# Sequence Changes in a Three-Helix Minibinder Against a P27-Family Terminase Small Subunit

The target is a phage terminase small subunit of the P27 family, from Alphaproteobacteria; the chain shown may be one domain of the protein. Terminase small subunits take part in packaging viral DNA.

MKGAKPRLVIDNEALQRPPAPSAWLSVEAKKEWRRVVPGLVERQILTDVDLGSLENYCICIGRIRDTEAKIQSEKDTDMMLKLVRAQDKAMASARQLAAELGLTPVSRSRPTVRRPADGNEDLSPLDI

The site lies mainly on target helices. It mixes nonpolar side chains, such as Leu81, Val84, Met91 and Ala92, with charged ones, such as Asp78, Arg85, Asp88 and Arg95. Every structure and outcome described here is computed, not measured: the binding labels rest on how the interfaces of predicted structures score. Whether any of these designs binds in reality is unknown.

The binder is a 63-residue minibinder with three helices.

Starting sequence: MSERERKIQAIASFFLQIIRGKITDPDYFDAHVREAGFADAAEYQRFVDENWDEIEAEVRRRA

Predicted complex (target, then binder):
């Protein structure tokens, strides 16, 4: 009966090994996939059913990177504004997908471990 | 200045910072949305769409 339908996500849904990015993804999308996938696998929060959303997230990040390069080289204000609007929409989509996937800027760094957490503010006036 | 005008100015300022190469990381987007007074990205996007002509005009004027 094992050949009928592999519903592997029922029993243990988290992938144990990093999946490779699809070959058709852009260079920037593949870079983001390789950057985030190891942490998602290690935290056991990436499943087969999440791969489509992860791919879309990486596509959005790649588009943000590509659009930023175009904005920085664009001299025409009309075209620049169209690129900024497109980038603003891509940022919104990427942040929505990141939240759904458990990717957040806070979870990328947990600085609470760096400080002993005694709440000492003596250094604030002096670190200028 | 009205709340609407204040939001248009905040968005125009954010767009100008992108254009000037000062904001290149999507992480700034979440802070911008909240500081401009929007509850979430969807409300923000709807406001930008509805007020695009005024936002565009303000950016052109200051660019």
């Amino acid at each position: 009966m094992k050949g009928a339908k592999p519903r592997l996500v029922i029993d243990n849904e988290a992938l144990q090994r990093p999946p490779a990015p699809s070959a058709w993804l852009s260079v920037e999308a593949k870079k983001e996939w390789r950057r985030v996938v190891p942490g998602l696998v290690e935290r056991q929060i990436l499943t087969d059913v999440d791969l489509g959303s992860l791919e879309n997230y990486c596509i959005c990040i790649g588009r943000i990177r590509d659009t930023e390069a175009k904005i920085q080289s664009e001299k025409d204000t009309d075209m620049m504004l169209k690129l900024v609007r497109a980038q603003d929409k891509a940022m919104a989509s990427a942040r929505q997908l990141a939240a759904e996937l458990g990717l957040t800027p806070v979870s990328r760094s947990r600085p609470t471990v760096r400080r002993p957490a005694d709440g000492n503010e003596d250094l604030s006036p002096l670190d200028i | 200045m009205s709340e609407r005008e204040r939001k248009i100015q905040a968005i125009a300022s954010f767009f100008l910072q992108i254009i000037r190469g000062k904001i290149t990381d999507p992480d700034y987007f979440d802070a911008h949305v909240r500081e401009a007074g929007f509850a979430d990205a969807a409300e923000y996007q709807r406001f930008v769409d509805e007020n695009w002509d005024e936002i565009e005009a303000e950016v052109r004027r200051r660019a």

In the starting model, binder helix 1 places Phe15, Ile18 and Ile19 near target Val84. Helix 2 sets Phe29 against Met91 and Ala92, while Asp27 and Asp30 pair with Arg95. Helix 3 adds salt bridges from Asp49 to target Arg85 and from Arg60 to target Asp78. Each candidate is compared with the parent sequence, meaning the best design up to that point.

## 1. F29L + V48F

This candidate combines F29L on helix 2 with V48F on helix 3, and the calculation strongly disfavors it. In the parent sequence, Phe29 lies against target Met91 and Ala92, while Val48 only grazes Asp88. With both replacements, the model no longer places the binder reliably, so no new contacts can be read. Losing the aromatic ring at 29 may contribute, but the pair cannot be separated here. The parent sequence is unchanged.

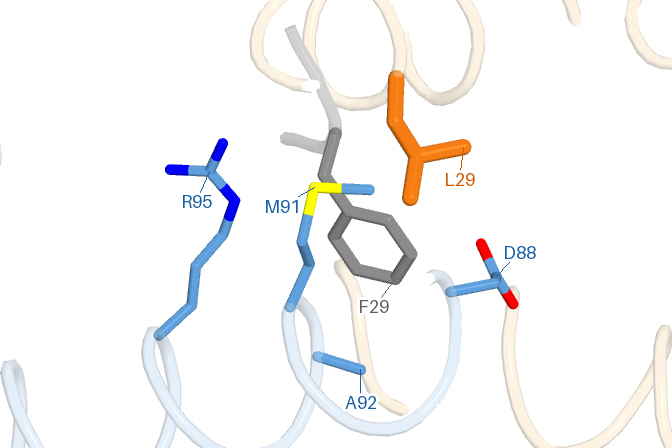
Close-up of F29L, with the old side chain gray, the new one orange, and target residues Asp88, Met91, Ala92 and Arg95 blue. Dashes in these pictures mark polar contacts in a single prediction; the description keeps to bonds found in a majority of the models.

## 2. F15S

The single replacement F15S, on helix 1, is predicted to impair binding severely. Phe15 of the binder covers target Val84 and Asp88. Serine is small and polar, and the model finds no dependable placement for the binder once it is there. The likely reason is the loss of a large nonpolar surface next to Val84. The parent sequence stays as it was.

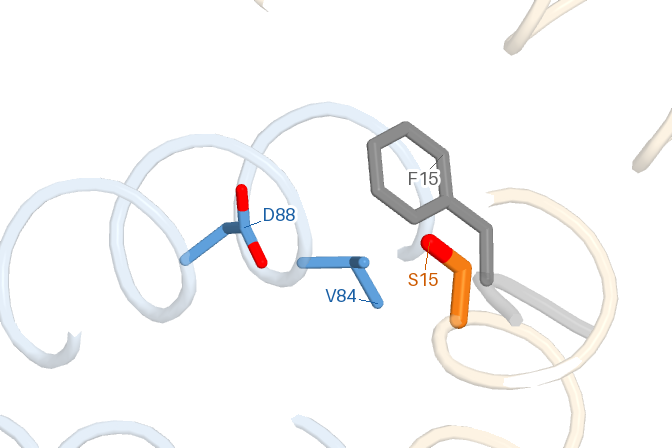
Close-up of F15S with target residues Val84 and Asp88.

## 3. F14L + A41H

F14L on helix 1 and A41H on helix 3 are together expected to hurt binding. Phe14 has only a marginal contact with target Asp88, and Leu14 has no lasting one. His41 gains more than Ala41 had: it rests on Ala92 and Arg95 and hydrogen-bonds to Arg95. Meanwhile, the unchanged Phe29 moves from Ala92 toward Asp88. That shift may offset the new histidine contacts, though the model does not show which replacement is responsible. The parent sequence is kept.

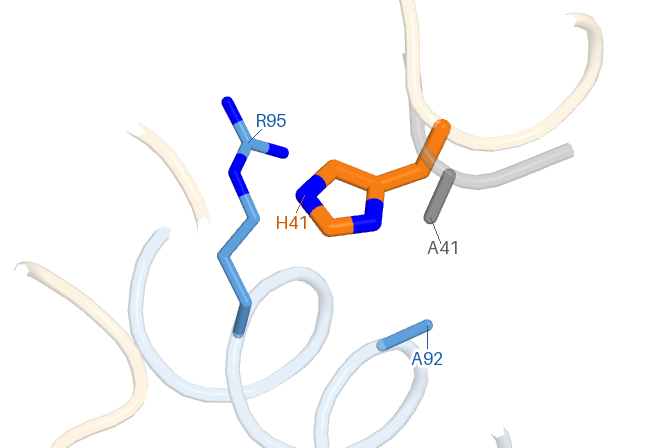
Close-up of A41H with target residues Ala92 and Arg95.

## 4. I18Y + D49V

This candidate carries I18Y on helix 1 and D49V on helix 3, and its predicted effect is strongly negative. Ile18 sits on target Val84, and its backbone hydrogen-bonds to Gln72. Asp49 forms a salt bridge with target Arg85. Neither new side chain has a trustworthy position in the model. Valine carries no charge and cannot replace the salt bridge, which may explain part of the loss; the share due to Tyr18 is unresolved. Neither replacement is carried forward.

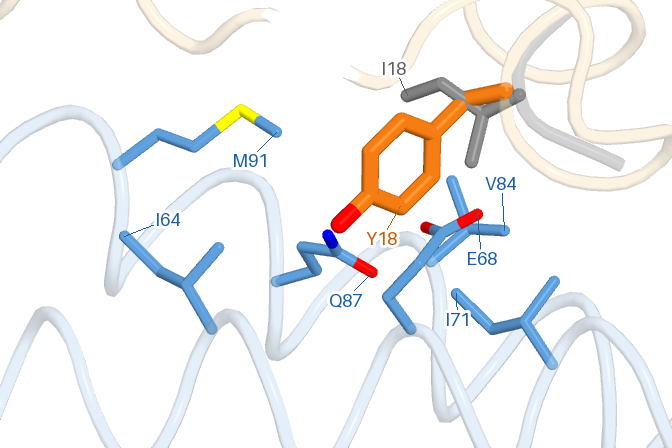
Close-up of I18Y, laid onto the earlier design's pose, with target residues Ile64, Glu68, Ile71, Val84, Gln87 and Met91.

## 5. P26W

P26W, at the start of helix 2, is predicted to improve binding by a large margin. Pro26 merely skims target Ile61, Ile64, Met91 and Arg95. Trp26 settles firmly against all four and also reaches Ala94. The gain comes despite the loss of the Asp27 salt bridge with Arg95, and Gln45 exchanges its hydrogen bond to Asp88 for one to Gln96. A broad aromatic side chain probably suits this largely nonpolar patch far better than proline does. P26W joins the parent sequence.

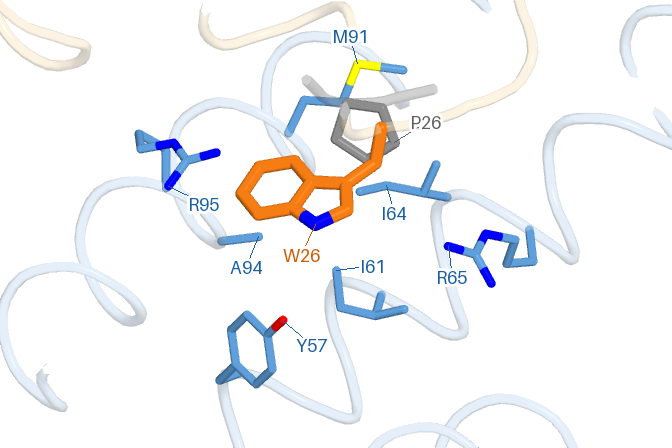
Close-up of P26W with target residues Tyr57, Ile61, Ile64, Arg65, Met91, Ala94 and Arg95.

## 6. F14L + F29L

With F14L on helix 1 and F29L on helix 2, the candidate is strongly disfavored by the calculation. In the current parent sequence, Phe14 touches target Met91, and Phe29 covers Met91, Ala92 and Arg95. After the replacements, the predicted placement is too uncertain to interpret. Two aromatic rings are lost around Met91, a plausible cause, but this candidate does not show which one matters more. The parent sequence keeps both phenylalanines.

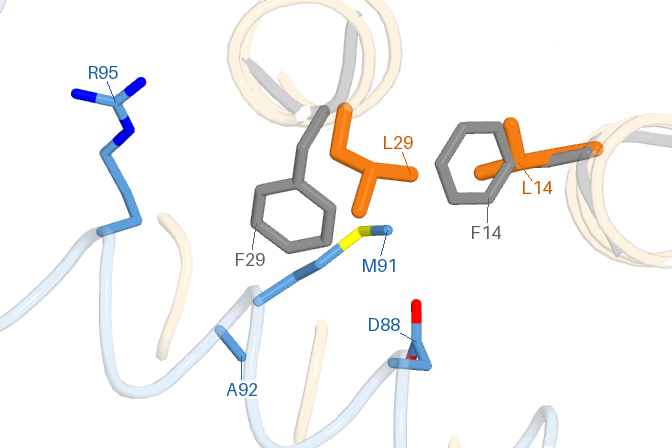
Close-up of F29L and F14L, laid onto the earlier design's pose, with target residues Asp88, Met91, Ala92 and Arg95.

## 7. D30Q

D30Q, on helix 2, is predicted to be deleterious. Asp30 forms a salt bridge with target Arg95; Gln30 still lies against that arginine but has no charge to pair with it. The binder also shifts, with Trp26 leaving Ile64 and Gln45 losing its hydrogen bond to Gln96. The missing negative charge is the simplest explanation, although the shift may add to the effect. Asp30 remains in the parent sequence.

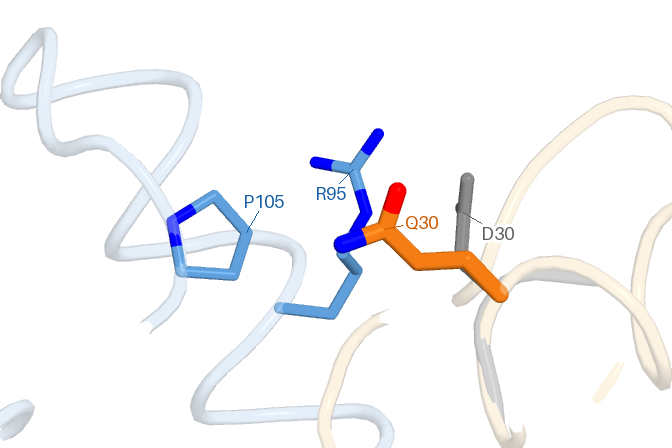
Close-up of D30Q, with the old binder laid onto the new pose and target residues Arg95 and Pro105.

## 8. Y28R + Q45K

The replacements Y28R on helix 2 and Q45K on helix 3 are together expected to help. Residue 28 has no steady contact with the target, either as tyrosine or as arginine. At position 45, glutamine rests on target Ala92 and hydrogen-bonds to Gln96; lysine keeps Ala92, adds Lys89 and hydrogen-bonds to Ser93 instead. The pose moves, and Trp52 gains contact with Leu81 as Thr24 leaves Glu68. The extra contacts around Lys45 may account for the improvement, but the two replacements were not tested apart. Both enter the parent sequence.

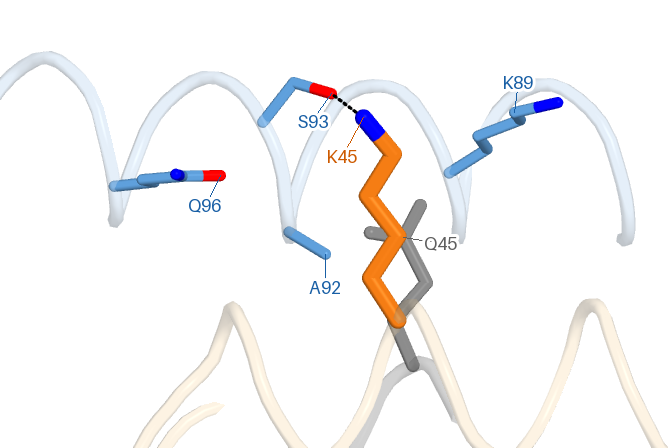
Close-up of Q45K with target residues Lys89, Ala92, Ser93 and Gln96.

## 9. D25L

D25L, at the start of helix 2, is favored by the calculation. Asp25 just brushes target Met91, whereas Leu25 lies against Gln87, Asp88 and Met91. The pose adjusts: Phe15 gains Leu81, while Trp26 gives up Ala94 and Arg95 and Asp49 loses a salt bridge with Lys89. The improvement probably reflects a nonpolar side chain meeting Met91 where a charged one stood. D25L is added to the parent sequence.

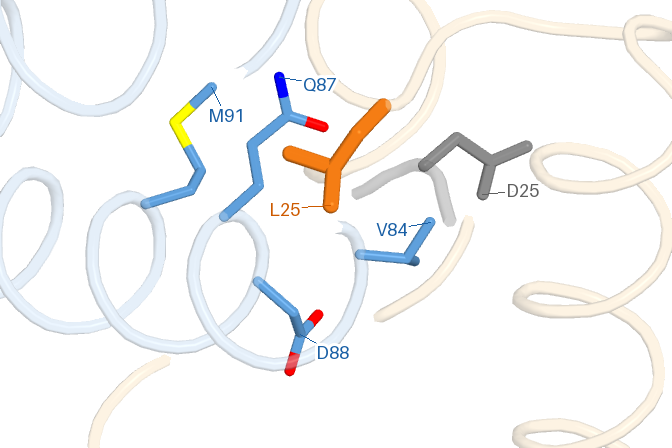
Close-up of D25L with target residues Val84, Gln87, Asp88 and Met91.

## 10. V48T + V59I

Both replacements, V48T and V59I, lie on helix 3, and the pair is predicted to be neutral. Thr48 makes the same faint contacts with target Arg85 and Asp88 as Val48, and Ile59 stays on Leu81 as Val59 does. Lys45 loses its contacts with Lys89 and Ser93, while Ala41 gains Arg95 and Glu56 gains Leu81. Both new side chains are close in size to the old ones, which fits the lack of change. The parent sequence stands.

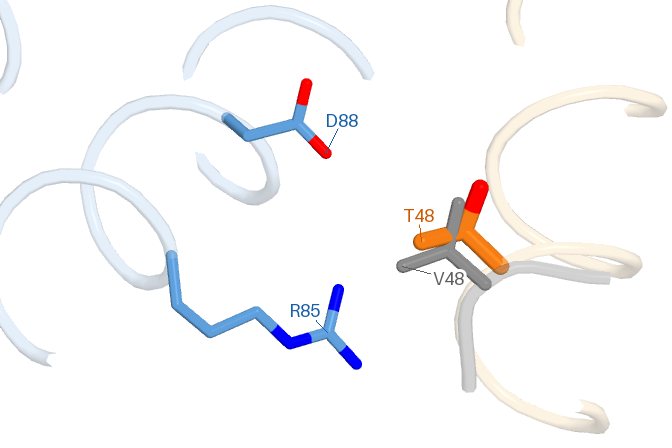
Close-up of V48T with target residues Arg85 and Asp88.

## 11. F15M

F15M on helix 1 has essentially no predicted effect. Phe15 now covers target Leu81, Val84, Arg85 and Asp88; Met15 retains only Val84 and Asp88. Methionine is still long and nonpolar, so it may preserve enough of the contact with Val84. Phe15 is retained in the parent sequence.

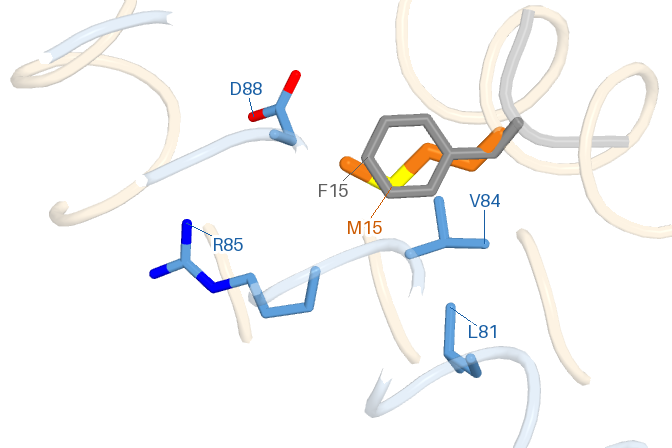
Close-up of F15M with target residues Leu81, Val84, Arg85 and Asp88.

## 12. A41Y + W52E

A41Y and W52E, both on helix 3, leave predicted binding about level. Tyr41 lies on target Arg95 rather than Ala92. Trp52 covers Leu81 and Arg85; Glu52 gives up Leu81 but forms a salt bridge with Arg85. That new charge pairing may balance the lost tryptophan surface, although opposing effects from the two replacements could also cancel. Neither is adopted.

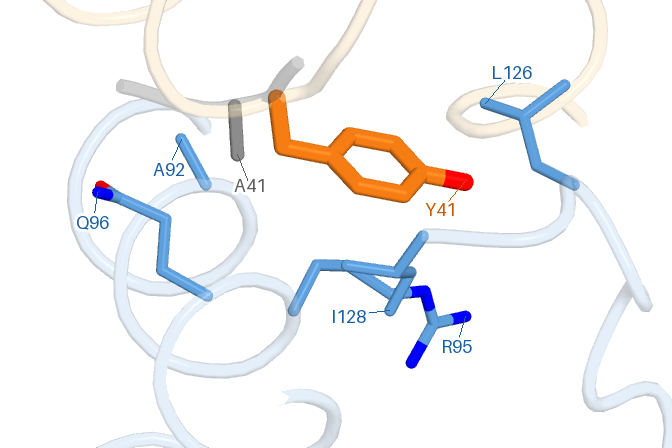
Close-up of A41Y with target residues Ala92, Arg95, Gln96, Leu126 and Ile128.

## 13. F29M

For F29M on helix 2, the predicted effect is negative. Met29 keeps the contacts of Phe29 with target Met91 and Ala92 but loses Arg95. Elsewhere, Ala41 gains Arg95 and Lys45 leaves Lys89. Methionine is nonpolar but lacks an aromatic ring, which may be what the position misses beside Arg95. The parent sequence keeps Phe29.

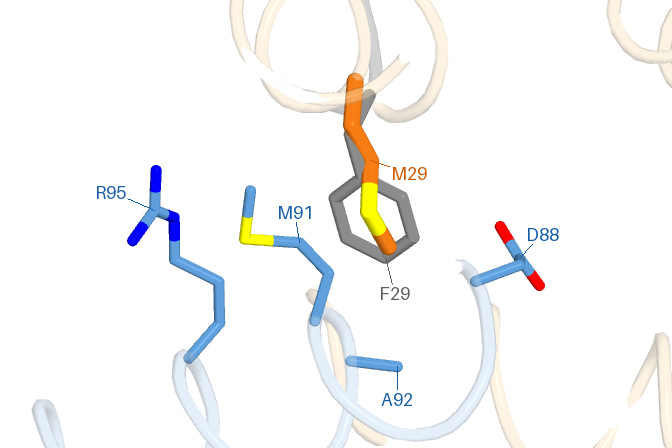
Close-up of F29M with target residues Asp88, Met91, Ala92 and Arg95.

## 14. I19P + F29L

I19P on helix 1, joined with F29L on helix 2, is predicted to impair binding severely. Ile19 lies against target Met80 and Leu81, but Pro19 only grazes Gln72. Leu29 keeps Met91 and Arg95 and loses Ala92. The pose shifts, and Phe15 drops Leu81, Arg85 and Asp88. Proline fits poorly inside a helix, which may explain the disturbance along helix 1. The parent sequence is unchanged.

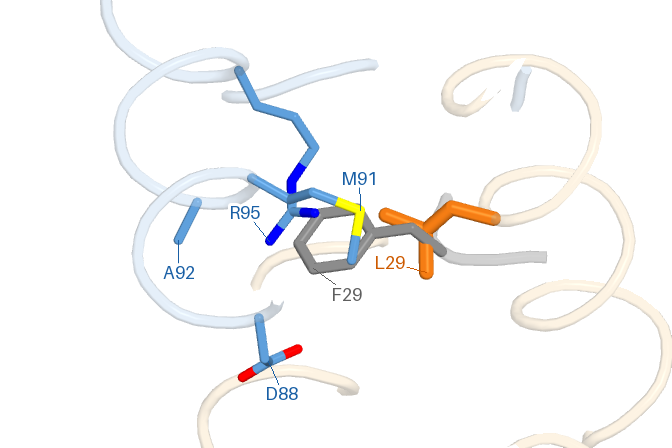
Close-up of F29L with target residues Asp88, Met91, Ala92 and Arg95.

## 15. F29L

F29L alone, on helix 2, is disfavored by the calculation. Leu29 holds on to target Met91 but loses Ala92 and Arg95. The binder shifts, Leu25 leaves Met91, and Lys45 loses Lys89 and Ser93. Leucine's smaller, nonaromatic side chain likely covers too little here. The loss is less severe than with I19P added, which suggests that Pro19 brings harm of its own. Phe29 stays.

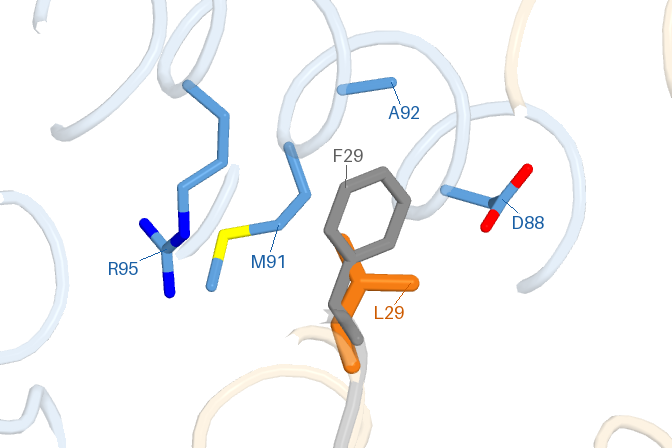
Close-up of F29L as a single replacement, with target residues Asp88, Met91, Ala92 and Arg95.

## 16. V48A

V48A on helix 3 is predicted to be neutral. Val48 has slight contacts with target Arg85 and Asp88, and Ala48 keeps only the one with Arg85. Lys45 also loses Lys89 and Ser93 in this model, without a visible penalty. Position 48 probably contributes little because it sits at the margin of the contact. Val48 is kept.

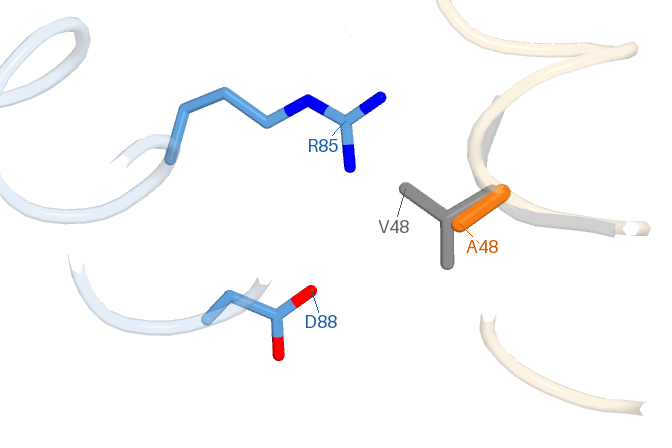
Close-up of V48A with target residues Arg85 and Asp88.

## 17. R60D

R60D, on helix 3, is expected to hurt binding badly. Arg60 forms a salt bridge with target Asp78 and lies against Leu81. Asp60 would bring a negative charge toward another negative charge, and the binder loses its reliable placement. Repulsion in place of attraction is the likely reason. Arg60 remains.

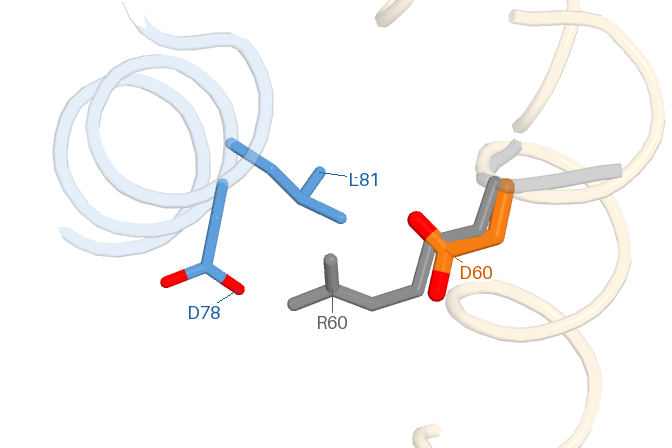
Close-up of R60D, laid onto the earlier design's pose, with target residues Asp78 and Leu81.

## Best design and what the target favors

The overall best design carries D25L, P26W, Y28R and Q45K, and is predicted to be far better than the starting sequence.

Final sequence: MSERERKIQAIASFFLQIIRGKITLWDRFDAHVREAGFADAAEYKRFVDENWDEIEAEVRRRA

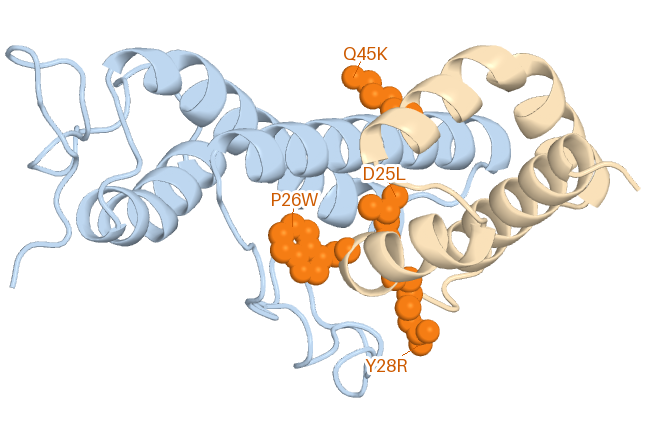
The whole final complex, with the target pale blue, the binder pale orange, and the side chains that differ from the start shown as orange spheres.

The predictions favor a binder that matches both the nonpolar and the charged parts of this site. Position 26 wants a broad aromatic side chain: tryptophan lies over target Ile61, Ile64 and Met91, and gives the largest gain of any single replacement. Leucine suits position 25, beside Met91. Position 29 favors phenylalanine, since leucine and methionine each lower the prediction when tested alone. Position 15 needs a sizeable nonpolar side chain; phenylalanine and methionine serve about equally, but serine does not.

Charge matters at two tested positions. Asp30 should stay negative to pair with target Arg95, and Arg60 should stay positive to pair with Asp78. Asp49 probably matters for Arg85, but its only replacement came together with I18Y. Lys45 is promising, though its benefit is not separated from that of Arg28.

Position 48 tolerates small changes, and isoleucine appears acceptable at 59. Positions 14, 41 and 52 remain unsettled because their replacements were tested only in pairs. What the predictions advise against is shrinking the nonpolar contacts at 15 and 29, removing or reversing the charges at 30 and 60, and, more tentatively, placing proline within helix 1.